The surface this binder covers combines exposed hydrophobic side chains on the target's strands, neighbouring loops that carry tyrosines and lysines, and a scattering of acidic residues that extends onto a helix. The target is a DUF3870 domain-containing protein from Bacillota, and the sequence used may be just one domain of it.

Target sequence: MKTLIVAGHARLPGGMAAKSLYETITITAEVDRKYGVIIEASCTLATEHARTYFSSLLKGYSLQDGLEEPLEEIRTRYLGKAGNALESALKDLYKQYQQVNS

The starting design is an 83-residue helical minibinder that meets this surface with its first two helices.

Starting sequence: SNDEKLEAALKIAVYKRAFNQLKARKESADFLDKVGDNPSEKDAEKNMELHEKAVKKYDIYMELAKEAGVDVREIYEEYMASQ

Structure prediction before any mutation:
Amino acid sequence: MKTLIVAGHARLPGGMAAKSLYETITITAEVDRKYGVIIEASCTLATEHARTYFSSLLKGYSLQDGLEEPLEEIRTRYLGKAGNALESALKDLYKQYQQVNS
Amino acid sequence: SNDEKLEAALKIAVYKRAFNQLKARKESADFLDKVGDNPSEKDAEKNMELHEKAVKKYDIYMELAKEAGVDVREIYEEYMASQ
């Protein structure tokens, strides 16, 4: 296979703080080995529509170029409660990518 | 198919990089038009930063475009039409 899966995690401060202390959001990305290009991504958002849209925001960005553009996409195009957690999980994913490729 | 999915993602990657590079080149040109004949040390540092951003990894970008079957001249024309 010419691709690999990388994952990152972050805590999502609960909108249900009365019942839950913390939840975790996970991002997975399938990336090509040669260029680090995100082919497909997913996350633990509750709806398939949100997960599919999230994938479309990241597809085509290369992890070898850093996270500036992907983070900007999340900030400007995802208006849900999980935005900060998605950014943090993506940063964690990037850290894991760097460790595997080093 | 995995190969088709990879090829589609590589095409998108070429488009995103091309627009970012063209945008960076315009920023560099606009900055040079602002800076007079005698730039300060701070302005010279900023110009170098903008130039490096504009040329970042150009040979890798051209290799990616070739592998994805994308004609970068067409992307350039699309960008210019959108200005």

The structures here are all predicted, and every verdict on binding reflects how a model rates the interface, with nothing measured. Each step mutates the current lead, meaning the best binder so far, and is compared with it.

Step 1 changes lysine 5 to arginine. Lys5, on the binder's first helix, forms salt bridges with target Glu30 and Glu40 and lies against Ile39. The variant ranks about the same, so the starting design remains the lead. Arg5 keeps the same partners, which suggests that either long, positive side chain can reach across the isoleucine to the acids.

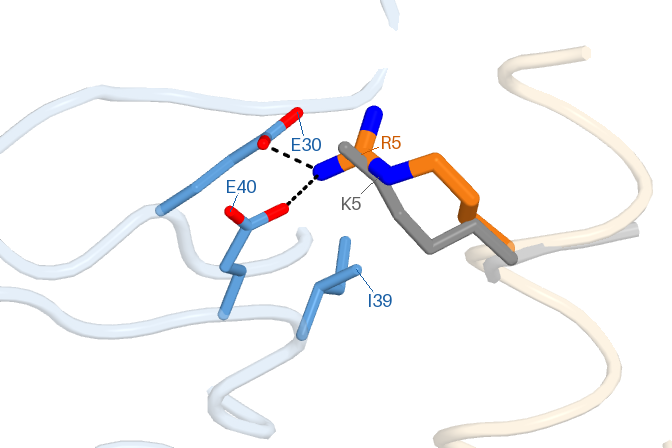
Lysine 5 to arginine beside target Glu30, Ile39 and Glu40, with the old side chain gray, the new one orange and target residues blue. Only one of the repeated predictions is pictured each time, with dashes for its possible hydrogen bonds; a bond that most other predictions lack is treated as absent in the text.

Step 2 combines leucine 6 to glutamate, glutamate 63 to asparagine and glutamate 67 to valine. Leu6 rests on target Asp32 and Ile39. On the second helix, both glutamates pair with target Lys34, and Glu67 also hydrogen bonds to Tyr35 and leans on it. The result ranks far worse, and the model cannot place the binder reliably. Putting an acid beside Asp32 while removing the partners of Lys34 looks electrostatically costly, though the blame cannot be divided.

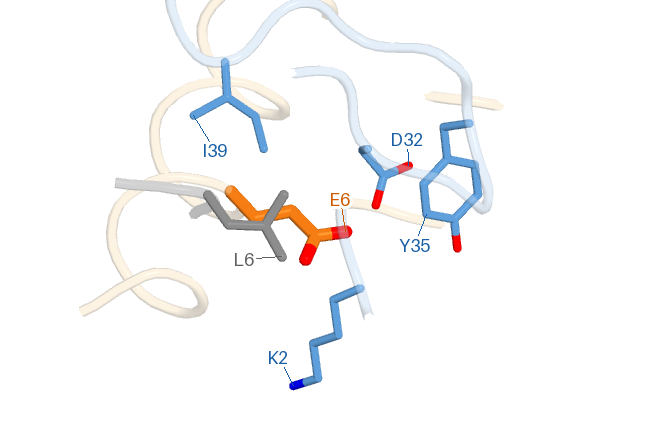
Leucine 6 to glutamate, with target Lys2, Asp32, Tyr35 and Ile39.

Step 3 tries leucine 6 to phenylalanine with glutamate 63 to lysine, altering the contact with target Asp32 and Ile39 and the salt bridge to Lys34. This pair also ranks far worse and leaves no trustworthy pose. The rigid ring may not fit where leucine did, or the new lysine may repel target Lys34, or both.

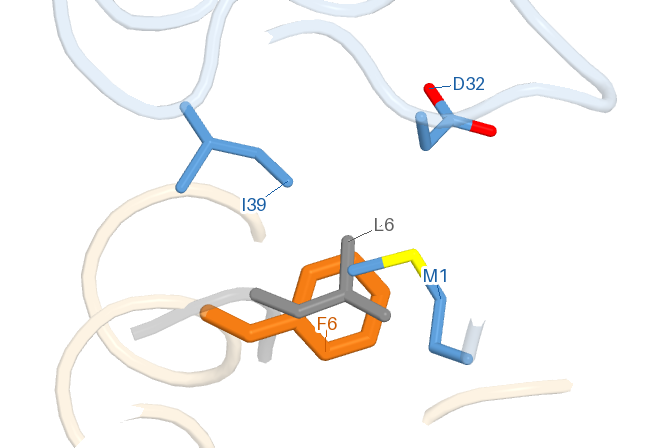
Leucine 6 to phenylalanine, with target Met1, Asp32 and Ile39.

Step 4 stays on the first helix: alanine 9 to glutamine, lysine 16 to histidine and arginine 17 to serine. Ala9 sits against target Ile39. Lys16 hydrogen bonds to the backbone of target Leu57 and Lys59 while lying along Gly60 and Tyr61, and Arg17 pairs with Asp65. The ranking is far worse, with the binder's position uncertain. Glutamine may crowd a close contact, and the other two mutations remove long, positive side chains facing an acidic target.

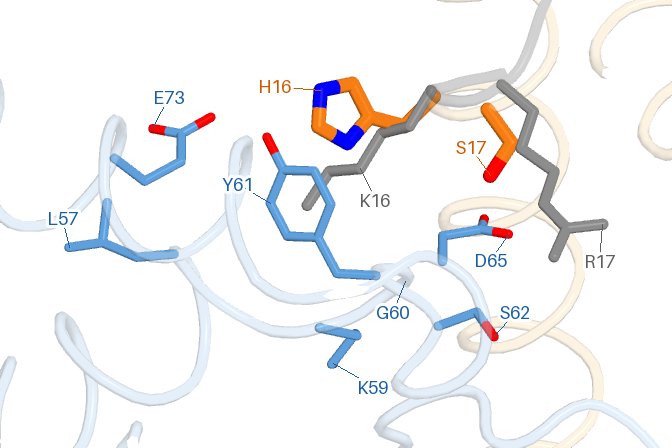
Lysine 16 to histidine and arginine 17 to serine, laid onto the earlier design's pose near target Leu57, Lys59, Gly60, Tyr61, Ser62, Asp65 and Glu73.

Step 5 pairs leucine 6 to glutamine with glutamate 67 to arginine. Leu6 covers target Asp32 and Ile39, while Glu67 engages Lys34 and Tyr35. This one ranks worse. Gln6 hydrogen bonds to target Asp32 and touches Met1 and Ile39, but Arg67 only rests on Tyr35, with the salt bridge and hydrogen bond gone. Binder Lys16 loses its backbone hydrogen bonds too. The new polar contact apparently does not make up for these losses.

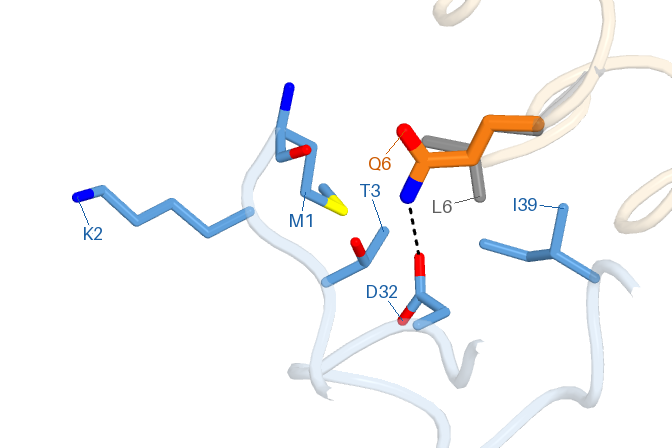
Leucine 6 to glutamine, with target Met1, Lys2, Thr3, Asp32 and Ile39.

In step 6, the mutations are leucine 10 to tyrosine and leucine 64 to phenylalanine. Leu10 touches target Val37, and Leu64 touches Tyr35. The ranking is essentially unchanged, and the lead stays. Tyr10 hydrogen bonds to target Asp32 and spreads over Tyr35 and Val37, while Phe64 keeps the Tyr35 contact. Meanwhile binder Leu6 leaves Asp32, and Asn20 loses its hydrogen bond to target Glu69. There seems to be room for rings here, with gains and losses perhaps cancelling.

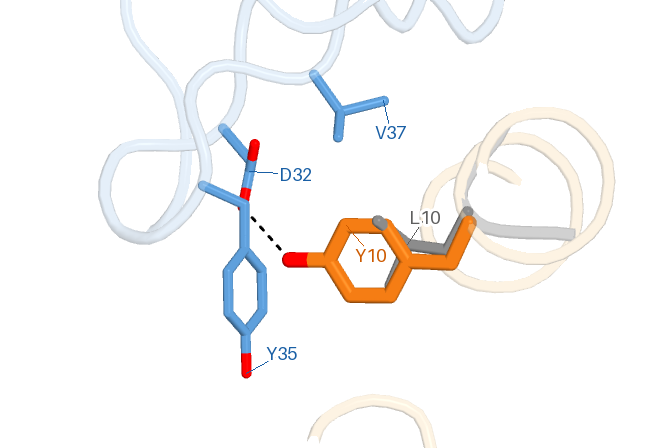
Leucine 10 to tyrosine, with target Asp32, Tyr35 and Val37.

Step 7 is lysine 16 to glycine alone, removing the side chain that lies along target Gly60 and Tyr61 and reaches the backbone of Leu57 and Lys59. It ranks far worse, and no dependable complex emerges. The loss can be assigned to this position. Glycine offers neither packing surface nor an amino group for the backbone carbonyls, and its flexibility may also loosen the helix.

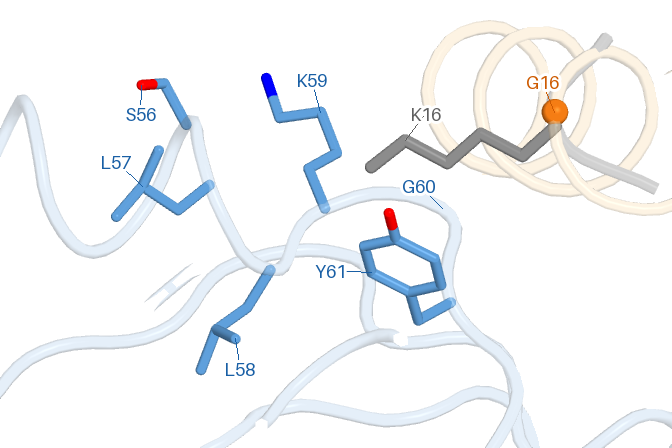
Lysine 16 to glycine, laid onto the earlier design's pose beside target Ser56, Leu57, Leu58, Lys59, Gly60 and Tyr61.

Step 8 brings together alanine 13 to aspartate, asparagine 20 to glutamine and glutamate 67 to lysine. Ala13 nestles against target Val37 and Gly60, Asn20 hydrogen bonds to Glu69, and Glu67 contacts Lys34 and Tyr35. The combination ranks far worse, without a settled binding mode. Burying a charge against Val37 and facing Lys34 with another lysine are both plausible causes.

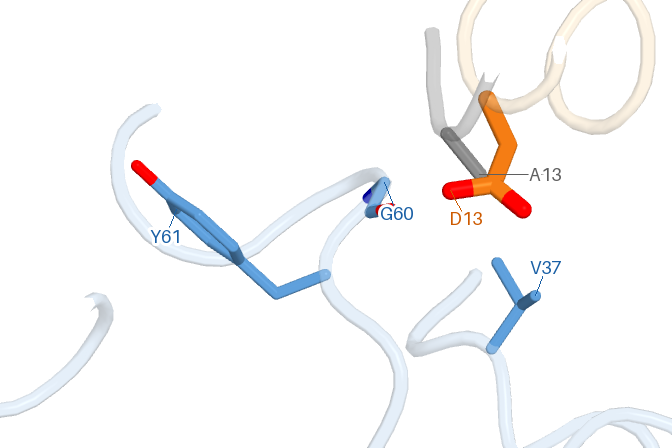
Alanine 13 to aspartate, with target Val37, Gly60 and Tyr61.

Step 9 makes lysine 5 to asparagine, lysine 16 to glycine and leucine 64 to phenylalanine. The original residues meet target Glu30, Glu40 and Ile39, the stretch from Leu57 to Tyr61, and Tyr35, respectively. Again the design ranks far worse and cannot be placed with confidence. Gly16 did that by itself, so little can be learned about the other two mutations.

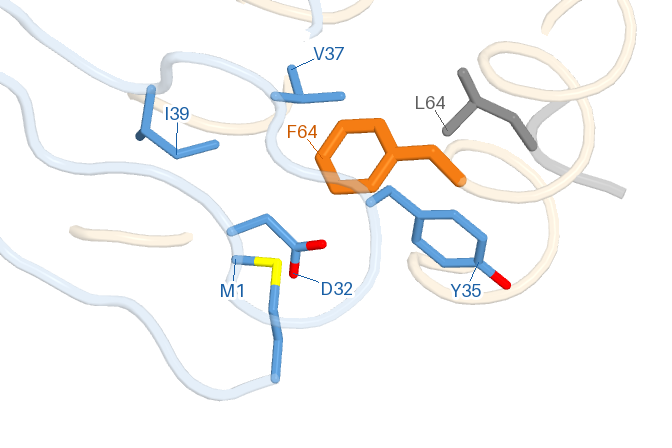
Leucine 64 to phenylalanine, with target Met1, Asp32, Tyr35, Val37 and Ile39.

Step 10 is aspartate 3 to glutamate, near the start of the first helix, where Asp3 has no consistent contact with the target. It ranks better and becomes the current lead. Glu3 makes no lasting contact either. In fact, binder Lys5 loses target Glu30 and Ile39, and Lys16 loses its hydrogen bond to Leu57. The contacts do not explain the gain, although glutamate generally suits a helix better than aspartate does.

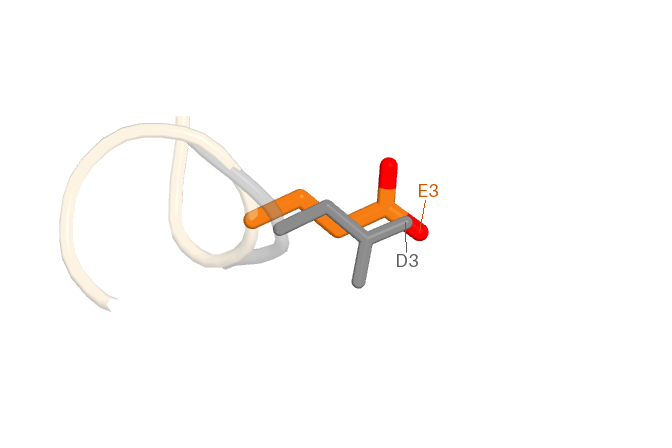
Aspartate 3 to glutamate, with no target residue near enough to draw.

Step 11 tests lysine 5 to aspartate with alanine 9 to lysine. In the current lead, Lys5 pairs with target Glu40, and Ala9 fits against Ile39 and Lys59. The variant ranks far worse, and its docking is unreliable. Each mutation sets up a likely repulsion, Asp5 with target Glu40 and Lys9 with target Lys59, and lysine may also be too large for the alanine's space.

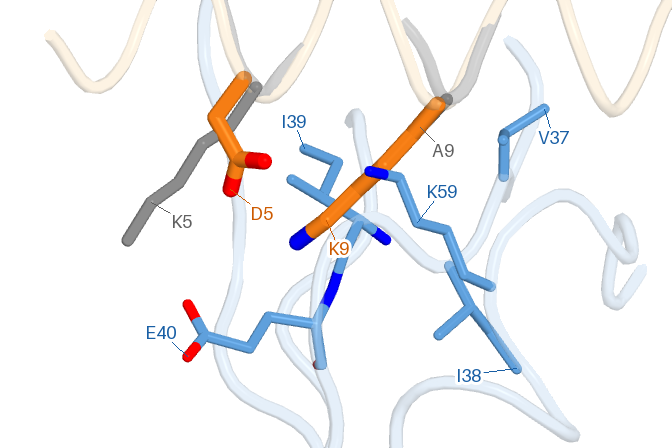
Alanine 9 to lysine and lysine 5 to aspartate, laid onto the earlier design's pose near target Val37, Ile38, Ile39, Glu40 and Lys59.

Step 12 introduces leucine 6 to isoleucine and valine 70 to alanine. Leu6 now touches only target Ile39, and Val70, in a binder loop, has no regular target partner. This design ranks better, and both mutations carry forward. Ile6 reaches target Met1 and Thr3 as well as Ile39, while Ala70 stays out of the interface. The branched hydrophobic side chain may fit the strand surface more closely, but an indirect contribution from Ala70 cannot be excluded.

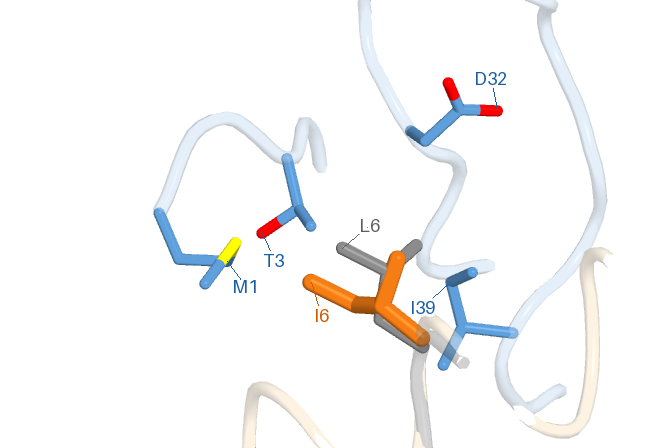
Leucine 6 to isoleucine, with target Met1, Thr3, Asp32 and Ile39.

Step 13 combines alanine 8 to glutamate, arginine 17 to leucine and glutamate 67 to aspartate. Ala8 only grazes target Lys59, Arg17 hydrogen bonds to Ser62 and pairs with Asp65, and Glu67 holds Lys34 and Tyr35. The trio ranks better and takes over as the lead. Glu8 lies against target Lys59 and forms a salt bridge with it, Leu17 rests on Asp65, and Asp67 preserves the glutamate's contacts. Binder Asn20 moves its hydrogen bond to target Asp65 while still touching Glu69, and binder Lys53 picks up target Glu68. The new charge pairs could account for the gain, though no mutation is isolated. Arg17's salt bridge is evidently dispensable in this setting.

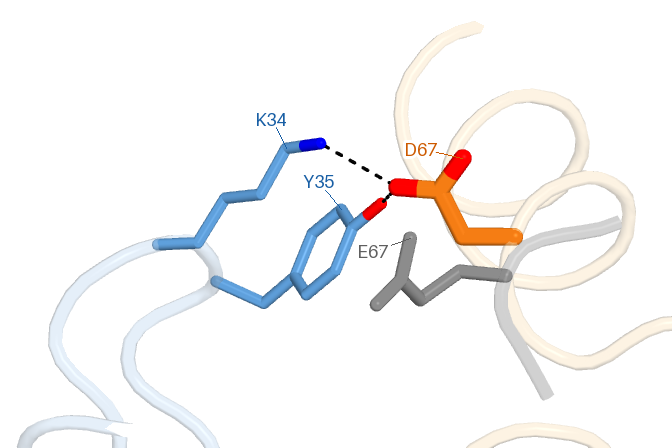
Glutamate 67 to aspartate, with target Lys34 and Tyr35.

Step 14 takes lysine 5 to arginine together with isoleucine 60 to leucine. In this lead Lys5 again contacts target Glu30, Glu40 and Ile39, and Ile60 on the second helix touches Gln64. The pair ranks better, so both are kept. Arg5 has the same partners as the lysine, while Leu60 extends to target Asp65 as well as Gln64. Since Arg5 made no clear difference in step 1, Leu60 is the likelier contributor, but the background has changed since then.

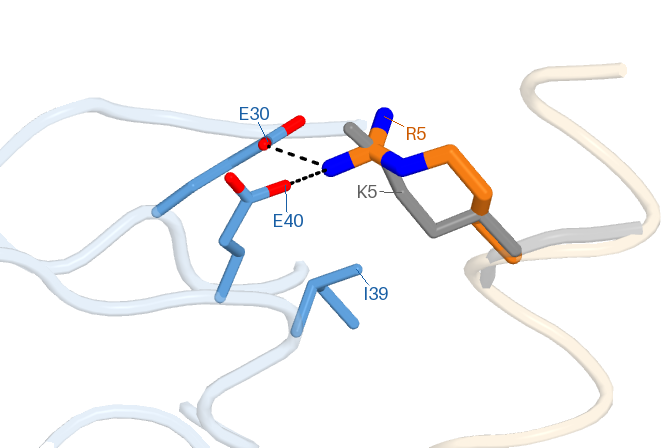
Lysine 5 to arginine, with target Glu30, Ile39 and Glu40.

Step 15 is alanine 13 to glycine plus tyrosine 15 to lysine. Ala13 sits on target Val37 and Gly60, whereas Tyr15 has no sustained contact. The design ranks level with the lead and is not adopted. Gly13 just brushes Gly60, and Lys15 finds no partner. Binder Lys16 regains its backbone hydrogen bonds and Leu10 reaches target Asp32, but Glu8 loses Lys59 and Leu17 loses Asp65. The helix may be settling slightly differently, trading some contacts for others.

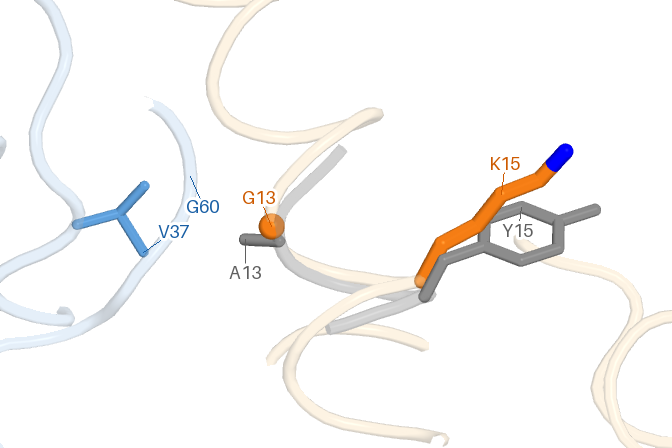
Alanine 13 to glycine and tyrosine 15 to lysine, with target Val37 and Gly60.

Step 16 changes only lysine 57 to phenylalanine. This second-helix lysine forms salt bridges with target Asp65 and Glu69 and hydrogen bonds to the Asp65 backbone. The mutant ranks far worse. Phe57 merely lies against Asp65. Binder Leu17 and Asn20 both lose Asp65, with Asn20 returning to a hydrogen bond with Glu69, and Leu10 gains target Met1. The likely problem is that a nonpolar ring leaves this acidic patch without its positive partner.

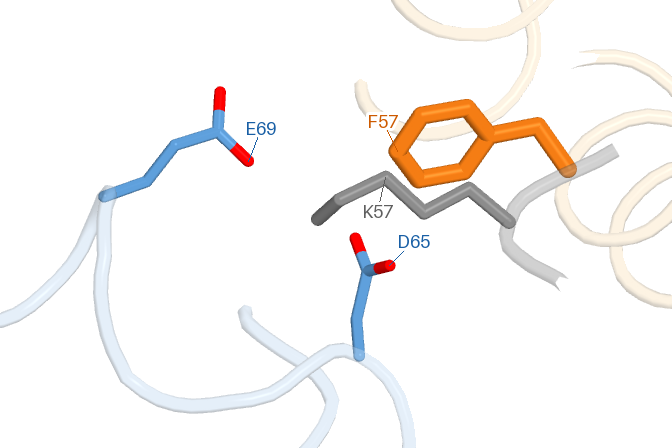
Lysine 57 to phenylalanine, with target Asp65 and Glu69.

Step 17 makes serine 28 to threonine on the first helix and arginine 73 to aspartate on the third, neither of which keeps contact with the target. The ranking barely moves, and the lead is retained. Both replacements also stay clear of the interface, which fits that result. Binder Lys23 gains a salt bridge with target Glu69, to no evident benefit.

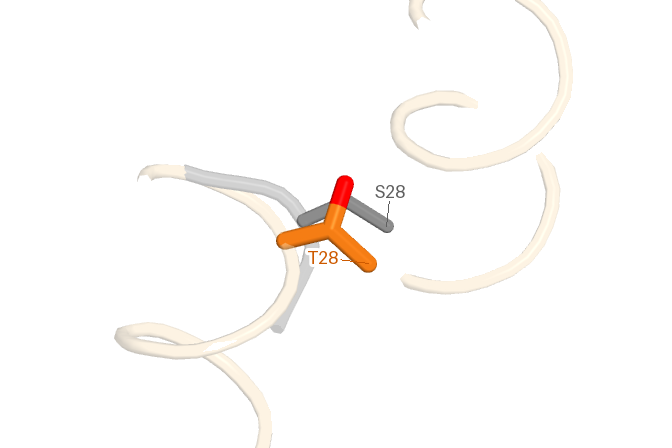
Serine 28 to threonine and arginine 73 to aspartate, with no target residue close enough to show.

Step 18 is lysine 11 to glutamate, at a first-helix position with no stable target contact. It ranks on a par with the lead and is not carried forward. Glu11 has no partner either, although binder Lys16 recovers a hydrogen bond to the backbone of target Lys59. The charge reversal is probably tolerated because this side chain lies outside the interface.

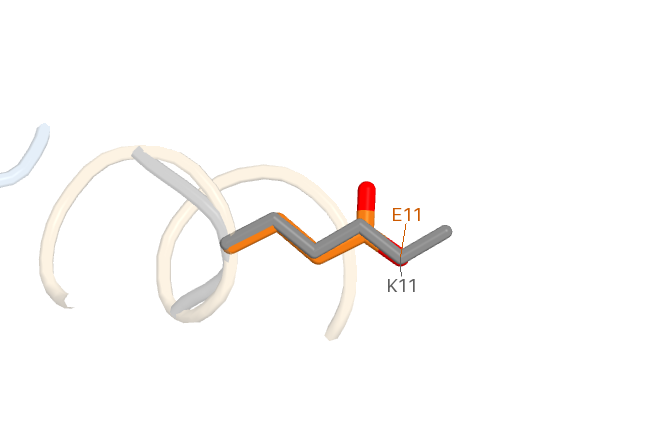
Lysine 11 to glutamate, with no target residue within drawing range.

The best design overall is the lead from step 14, carrying Glu3, Arg5, Ile6, Glu8, Leu17, Leu60, Asp67 and Ala70. It ranks far better than the start, and its interface is predicted with confidence.

Final sequence: SNEERIEEALKIAVYKLAFNQLKARKESADFLDKVGDNPSEKDAEKNMELHEKAVKKYDLYMELAKDAGADVREIYEEYMASQ

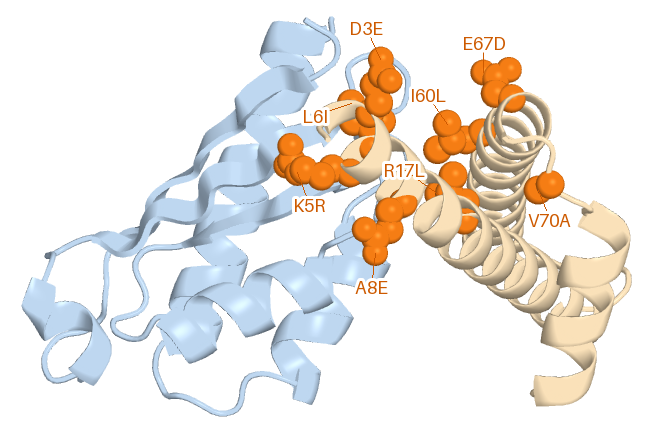
The whole final complex, with the target pale blue, the binder pale orange and side chains that differ from the start as orange spheres.

For this target, the predictions favor a nonpolar face on the first helix over target Ile39, Val37 and Gly60. That means isoleucine or leucine at binder position 6, leucine or tyrosine at 10, Ile12 against the Lys59 loop, and small residues at 9 and 13. On the second helix, Leu60 covers target Gln64 and Asp65, and a hydrophobic residue at 64 covers Tyr35.

Around that face, they favor matched charges: lysine or arginine at 5 for target Glu30 and Glu40, glutamate at 8 for Lys59, an acid at 67 for Lys34 and Tyr35, and Lys53 for Glu68. The clearest single-position evidence supports keeping Lys57 against target Asp65 and Glu69, and Lys16 along Gly60 and Tyr61, where its backbone hydrogen bonds come and go but its packing persists in the final model.

The mutations to avoid are therefore glycine at 16 and phenylalanine at 57. On the weaker evidence of combined mutations, the predictions also disfavor larger side chains at 9 or 13, polar or aromatic ones at 6, an acid at 5, and positive charges at 63 or 67 facing target Lys34.